The target is an ACB domain-containing protein from Bacillariaceae.

Target sequence: MSDLKAKFEEAAEKARVVQGVSNDDKLKLYGLFKQATQGPIGDRARPSLFSPTERAKFDAWAAFDDIDKQTAMTEYVALVATL

Starting nanobody, numbered sequentially along the chain: QVQLQESGGGLVQAGGSLRLSCAASGSTSDIDAEDWDRQAPGKQRELVATIALYGIIVYADSVKGRFTISRDNAKNTVYLQMNSLKPEDTAVYYCNAGQILPDDPDDEYWGQGTQVTVSS

Structure prediction before any mutation:
Amino acid sequence: MSDLKAKFEEAAEKARVVQGVSNDDKLKLYGLFKQATQGPIGDRARPSLFSPTERAKFDAWAAFDDIDKQTAMTEYVALVATL
Amino acid sequence: QVQLQESGGGLVQAGGSLRLSCAASGSTSDIDAEDWDRQAPGKQRELVATIALYGIIVYADSVKGRFTISRDNAKNTVYLQMNSLKPEDTAVYYCNAGQILPDDPDDEYWGQGTQVTVSS
């Protein structure tokens, strides 16, 4: 028996060891993971311009505000499979 | 894990130059951004310079035109070239390394700091 959560957890383990991932793909993985595990970013404040990596992470998570956790898990699994 | 080791601090007269180095070892492929921060006595730690995603470089206004951050990827080392030093630059300088993945406070790495003292 396999279900989405088990596939998601397996994909997360693969993502820990994959090498050579572009910044764009790292940010997309981050955003999908946060949406899948914590849901929408909500009303959190966007980080300062003096924190460009944290702003990029914030924006990556916010980009998935309109999808539910199960969809985020599915997209995460699909992205890891291309790596 | 990542270990950071700073070097290059010391005593210098106003108008002089120093070059700080931050050498990274360990799982360095996980590092996506590096910063130099400083903390003077009685003040809050402040960002001095950063190399972020896509090669974006940010400097504090107080150091623009005088300091240059650069990275040598073959040596896993980030440099801070500090020119035209002023007594106001006196501080402990820290390097910091960050990661996009995973999002965990334990994945932010700091050096132990190197003292820079600028005499008038």
């Amino acid at each position: 028996m396999s279900d989405l959560k088990a596939k998601f957890e397996e994909a997360a383990e693969k993502a820990r060891v994959v090498q050579g991932v572009s910044n764009d793909d790292k940010l997309k993985l981050y955003g999908l993971f946060k949406q899948a595990t914590q849901g929408p970013i909500g009303d959190r404040a966007r980080p300062s311009l003096f924190s460009p990596t944290e702003r990029a992470k914030f924006d990556a998570w916010a980009a998935f505000d309109d999808i539910d956790k199960q969809t985020a898990m599915t997209e995460y699994v699909a992205l890891v499979a291309t790596l | 894990q990542v270990q950071l080791q700073e070097s290059g601090g010391g005593l210098v007269q106003a108008g002089g130059s120093l070059r700080l180095s931050c050498a990274a070892s360990g799982s360095t492929s996980d590092i996506d951004a590096e910063d130099w921060d400083r903390q003077a006595p009685g003040k809050q730690r402040e960002l001095v310079a950063t190399i972020a995603l896509y090669g974006i470089i940010v400097y504090a206004d107080s150091v623009k035109g005088r300091f240059t951050i650069s990275r040598d990827n073959a040596k896993n080392t980030v440099y801070l070239q500090m020119n035209s030093l002023k007594p106001e630059d006196t501080a402990v300088y820290y390097c910091n390394a960050g990661q996009i993945l995973p999002d965990d406070p334990d994945d932010e790495y700091w050096g132990q700091g190197t003292q820079v003292t600028v005499s008038s």

All structures here, and all gains, losses and ties, were estimated by computation rather than measured.

The first step was V58Y in CDR2, where the binder's valine rested against target Phe50. Predicted binding was reduced. The variant could not be placed reliably on the target, so its contacts were unknown, but a tyrosine ring may have been too bulky beside Phe50.

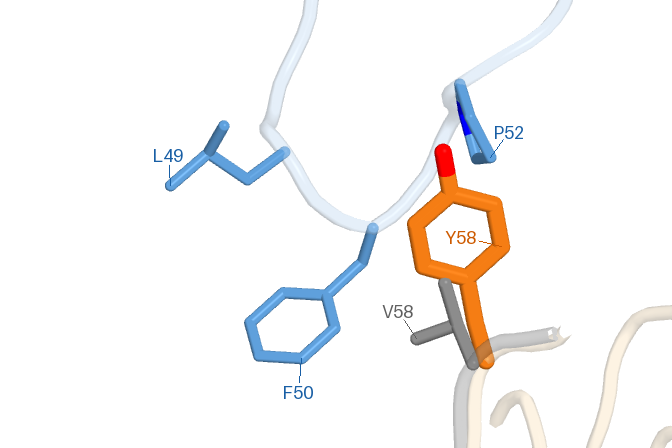
V58Y, laid onto the earlier pose, with the old side chain in gray, the new one in orange, and target Leu49, Phe50 and Pro52 in blue. The close-ups each come from a single predicted structure, whose polar contacts are dashed; a bond that most other predictions lack is treated as absent in the text.

Next came P105R, at a CDR3 proline that had no lasting contact with the target. The calculation favored this mutation, and it was carried forward. The arginine lay against target Arg16 despite their shared positive charge, while binder Pro102 gained contact with target Ala15 and Leu29. Since like charges repel, the benefit may have come from removing proline's constraint on the backbone and letting the loop settle differently.

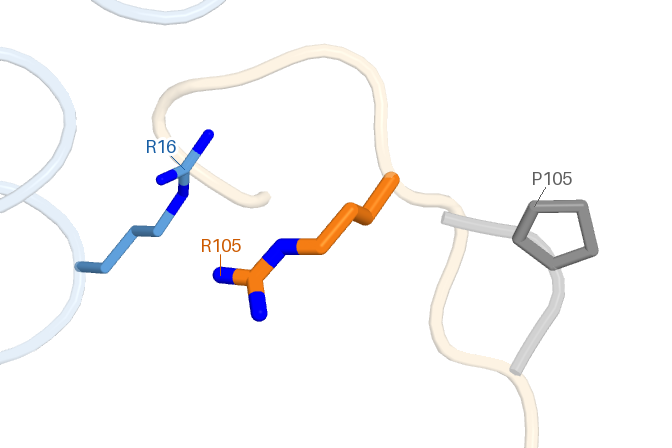
P105R beside target Arg16, with the old binder laid onto the new pose.

The third step paired D30Y in CDR1 with D104R in CDR3. Binder Asp30 only grazed target Gln19 and Lys26, whereas binder Asp104 lay against target Phe33, formed a salt bridge with Lys34 and hydrogen-bonded to Gln38. The variant was a far poorer predicted binder than the best design so far. No dependable arrangement emerged. Reversing the charge next to target Lys34 was a plausible cause, though this step could not separate the two mutations.

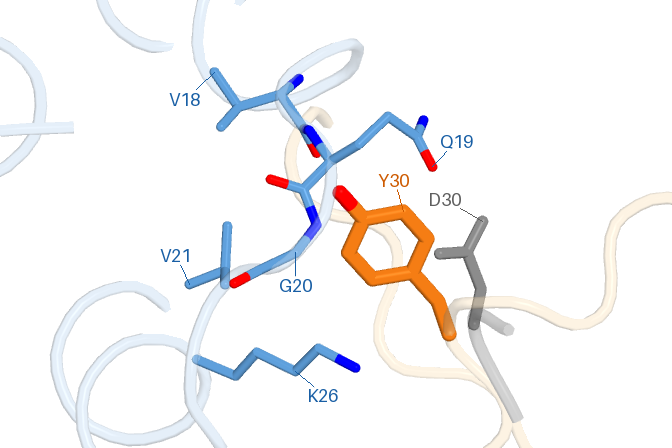
D30Y, laid onto the earlier pose, near target Val18, Gln19, Gly20, Val21 and Lys26.

I100T changed a CDR3 isoleucine that touched target Lys26, Leu27, Thr53 and Lys57. It was predicted to be very harmful, and the model could not settle on a complex. Lysines carry long hydrocarbon stems beneath their charges, so this patch probably suited a nonpolar side chain better than the smaller, more polar threonine.

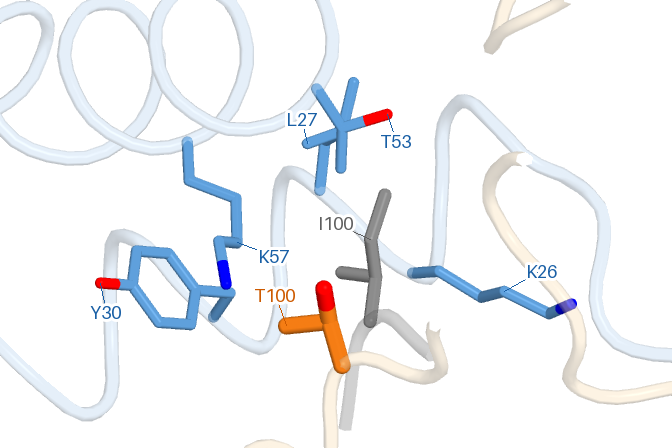
I100T among target Lys26, Leu27, Tyr30, Thr53 and Lys57.

Y54L and P102R were then tried together. In CDR2, Tyr54 contacted target Asn23 and hydrogen-bonded to Asp24. In CDR3, Pro102 sat against target Ala15 and Leu29, with a backbone hydrogen bond to Tyr76. By the model, the variant was much less likely to bind. Its placement was uncertain, and either mutation could have been responsible: leucine has no hydroxyl to offer an aspartate, and arginine brought a long, charged chain to a nonpolar spot.

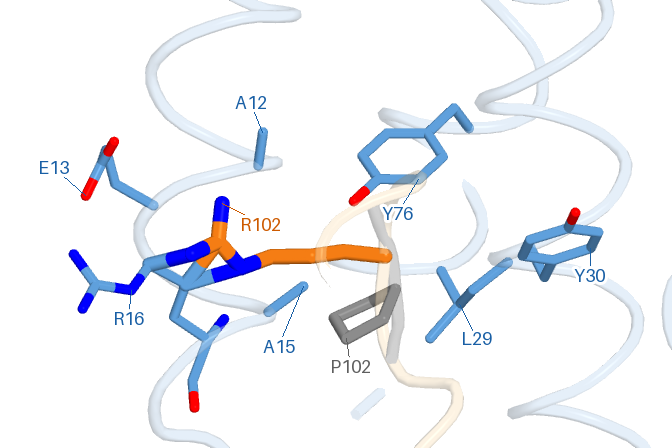
P102R with nearby target residues, including Ala15, Arg16, Leu29 and Tyr76.

L101F enlarged a CDR3 leucine that only brushed target Tyr30. The calculation strongly disfavored it. The phenylalanine made just marginal contact with target Arg16 and Tyr30. Elsewhere, binder Tyr54 gained contact with target Asp24 and Leu27, while binder Ala33 lost target Thr53. These shifts did not explain so large a drop, although the loop may have had trouble accommodating the ring.

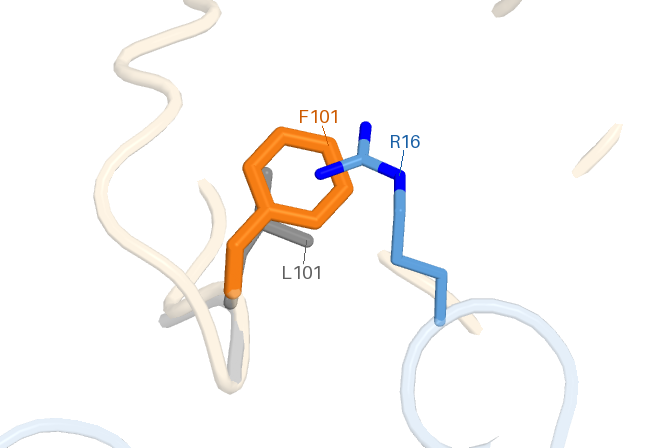
L101F beside target Arg16.

The seventh step took D30Y alone, again replacing the binder aspartate at the fringe of target Gln19 and Lys26. The result was a poorer predicted binder. The tyrosine reached target Ala15, Arg16, Val21 and Lys26 and hydrogen-bonded to the Ala15 backbone. However, the salt bridge from binder Asp32 to target Lys26 disappeared, as did contacts made by binder Ala33 and Leu47, so the new interactions may have displaced more useful ones. The loss was smaller than with the earlier pair, suggesting that D104R had added harm of its own.

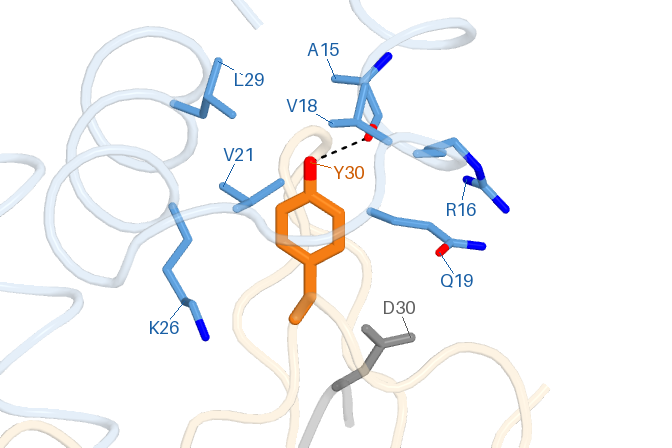
D30Y with surrounding target residues, including Ala15, Arg16, Val21 and Lys26.

L101G removed the side chain of the binder leucine that skimmed target Tyr30. Predicted binding improved, and the mutation joined P105R in the best design so far. Glycine itself hardly met the target, but binder Asp30 gained a hydrogen bond to the backbone of target Gly20, along with a salt bridge and a backbone hydrogen bond to Lys26. Taken with L101F, this suggested that bulk at position 101 was a burden, or that glycine's flexibility helped the binder seat itself.

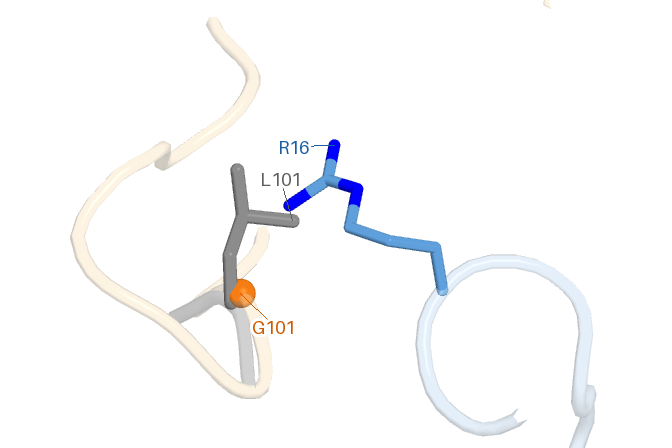
L101G beside target Arg16.

D104K and D106S altered two CDR3 aspartates at once. Asp104 contacted target Phe33 and Gln38 and formed a salt bridge with Lys34, while Asp106 paired with target Lys57, close to the like-charged Glu54. Predicted binding fell sharply, and no reliable complex was obtained. Losing acidic partners for both target lysines was the likely reason, though neither mutation could be blamed individually.

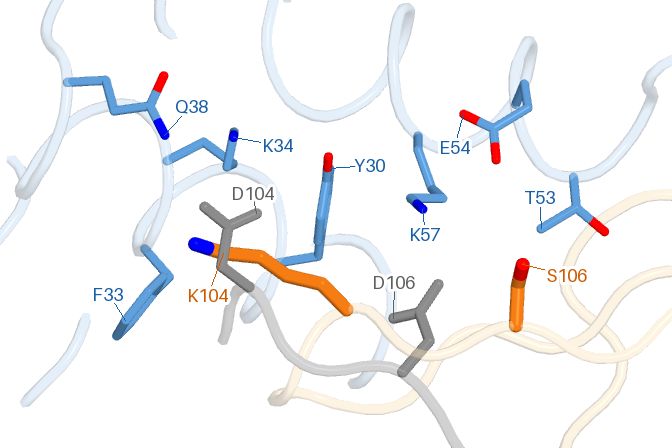
D104K and D106S with target residues including Phe33, Lys34, Gln38, Glu54 and Lys57.

A52T replaced a CDR2 alanine nestled against target Pro52. This mutation was heavily disfavored by the calculation. The binder's position became uncertain, perhaps because threonine, which branches right next to the backbone, needed more room than the alanine's methyl group.

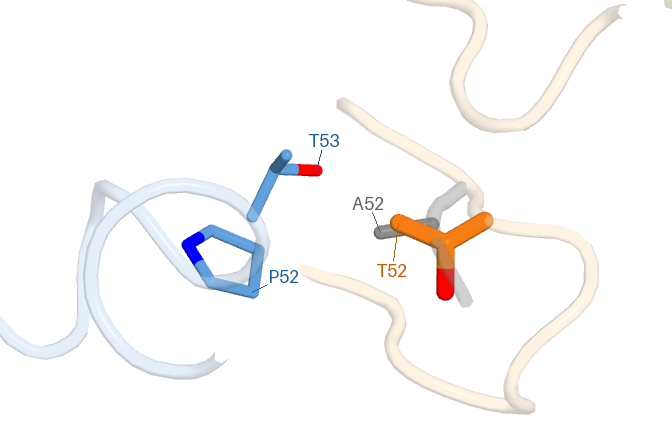
A52T, laid onto the earlier pose, beside target Pro52 and Thr53.

The next step combined Q99V and R105H in CDR3. Binder Gln99 had no consistent target contact, while binder Arg105 lay against target Arg16 and hydrogen-bonded to it through the backbone. The pair was predicted to be helpful, and both were kept alongside L101G. Histidine preserved the backbone bond without the close pairing of positive charges, and valine lightly touched target Lys26. Binder Asp32 also gained a hydrogen bond to target Asn23, though binder Asp30 lost its salt bridge. Relief of repulsion was a reasonable explanation, but the valine's share remained unknown.

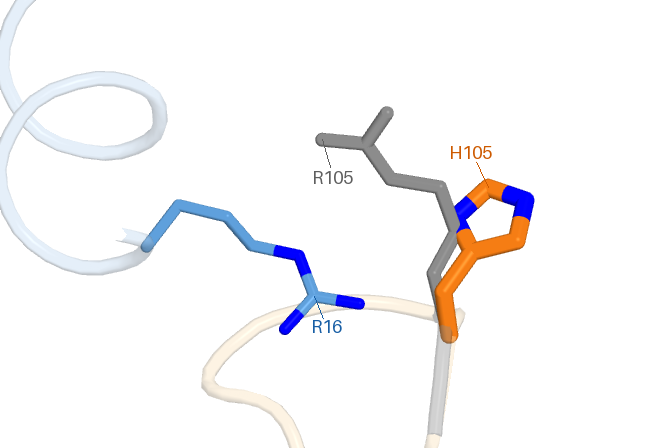
R105H beside target Arg16.

L53I exchanged a CDR2 leucine, which touched target Asn23, Thr53 and Ala56, for its isomer. Predicted binding was essentially unchanged, and leucine stayed. Isoleucine traded target Ala56 for Leu27 and added a backbone hydrogen bond to Thr53, suggesting that this surface accepted either nonpolar shape.

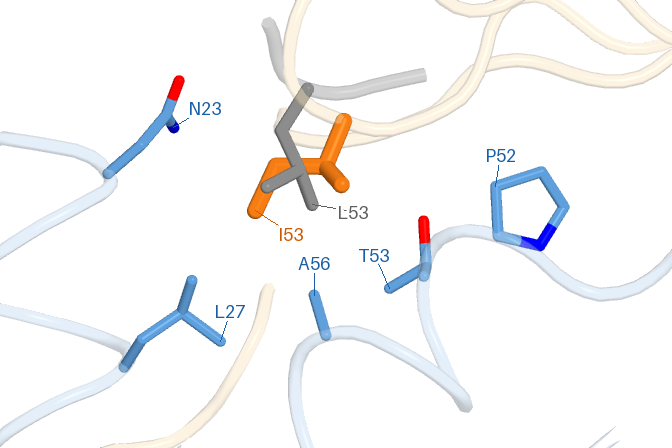
L53I among target Asn23, Leu27, Pro52, Thr53 and Ala56.

Y54R and V99T followed. Binder Tyr54 lay across target Asn23, Asp24 and Leu27 and hydrogen-bonded to Asp24, while binder Val99 just reached target Lys26. This variant was a much poorer predicted binder. Arginine kept only a faint contact with target Asn23 and formed no salt bridge with Asp24, and threonine had no regular partner. Loss of the tyrosine's contacts seemed the likelier cause, but position 54 was never changed alone.

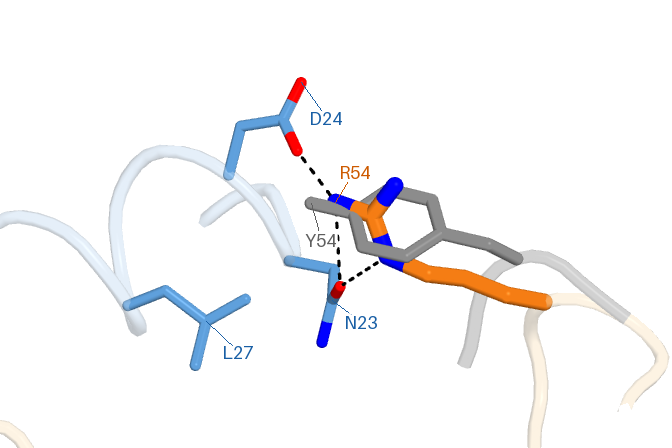
Y54R near target Asn23, Asp24 and Leu27.

A52V returned to the binder alanine facing target Pro52. The model made this variant far less likely to bind. Valine still touched the proline, but binder Asp32, Leu53 and Tyr54 lost contacts with target Asn23, Thr53 and Leu27, respectively. Valine and threonine have similar shapes and different polarity, so their shared outcome pointed to branched bulk as the problem.

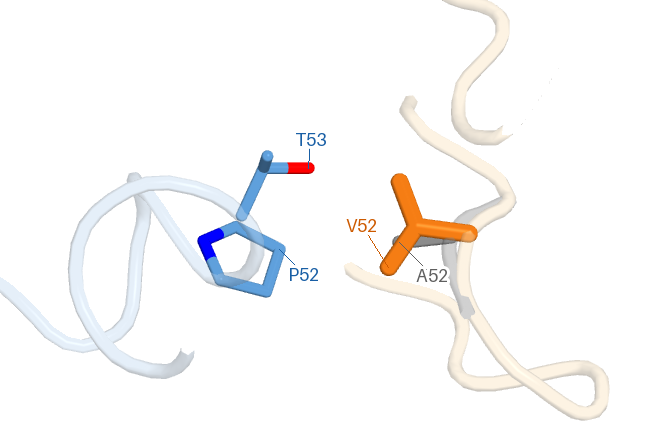
A52V beside target Pro52 and Thr53.

D32S changed a CDR1 aspartate that hydrogen-bonded to target Asn23 and formed a salt bridge with Lys26. It was predicted to be harmless, but was not adopted. Serine made only glancing contact with those residues, while binder Ile100 gained target Leu27. The salt bridge may have been worth little, as is common for pairs exposed to water, or the new contact may have compensated.

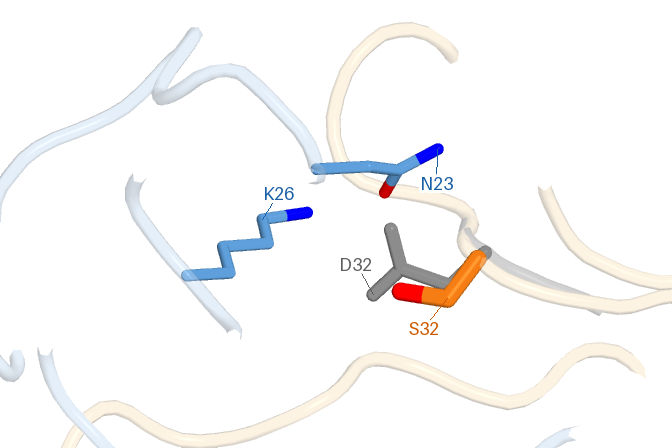
D32S near target Asn23 and Lys26.

G98L added a side chain at a CDR3 glycine with no persistent target contact. The calculation neither favored nor disfavored it, and glycine was retained. The new leucine reached target Thr53 while binder Leu53 lost that same contact, apparently an even exchange.

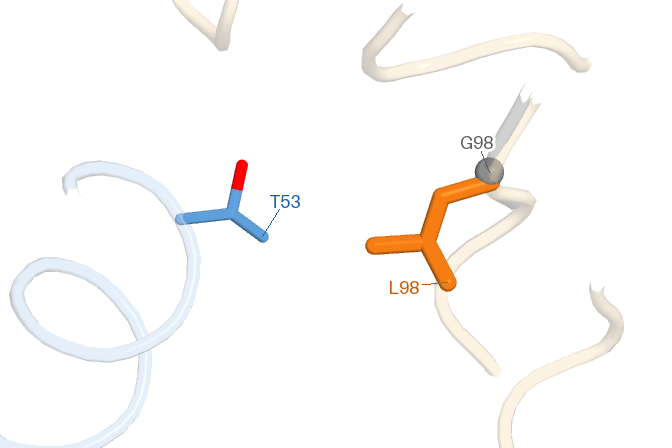
G98L beside target Thr53.

The best design overall came from the eleventh step. It differed from the start by Q99V, L101G and P105H, and was a far better predicted binder, with a confidently modelled interface.

Final sequence: QVQLQESGGGLVQAGGSLRLSCAASGSTSDIDAEDWDRQAPGKQRELVATIALYGIIVYADSVKGRFTISRDNAKNTVYLQMNSLKPEDTAVYYCNAGVIGPDDHDDEYWGQGTQVTVSS

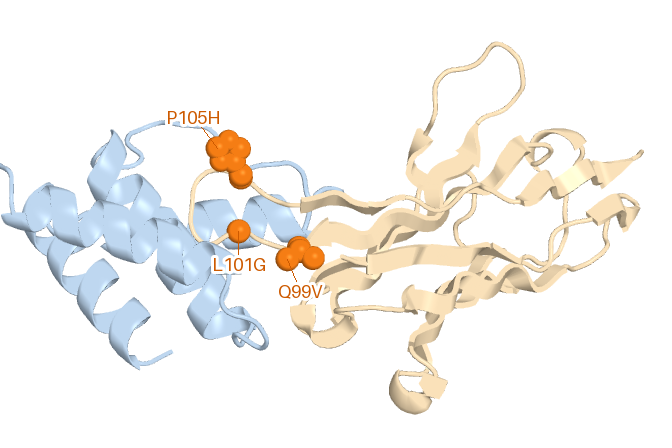
The final complex, with the target in pale blue, the binder in pale orange and the side chains that differ from the start as orange spheres.

Against this target, the predictions favored nonpolar contacts accompanied by an acidic CDR3. Binder Ile100 lay on target Lys26 and Thr53, and binder Pro102 on target Ala15, Arg16 and Leu29. Binder Asp104 and Asp106 paired with target Lys34 and Lys57, while the untested binder Asp103 and Asp107 paired with target Arg16. In CDR2, the preference was for a small Ala52 against target Pro52, a compact Val58 against target Phe50 and, less certainly, an aromatic, hydrogen-bonding Tyr54 at target Asp24.

The predictions also favored glycine at binder position 101, and histidine at 105 together with valine at 99. Positions 32, 53 and 98 each tolerated the one substitution tried. The changes to avoid were added bulk at 30, 52, 58 or 101, a smaller polar residue at 100 and, probably, a positive charge at 104.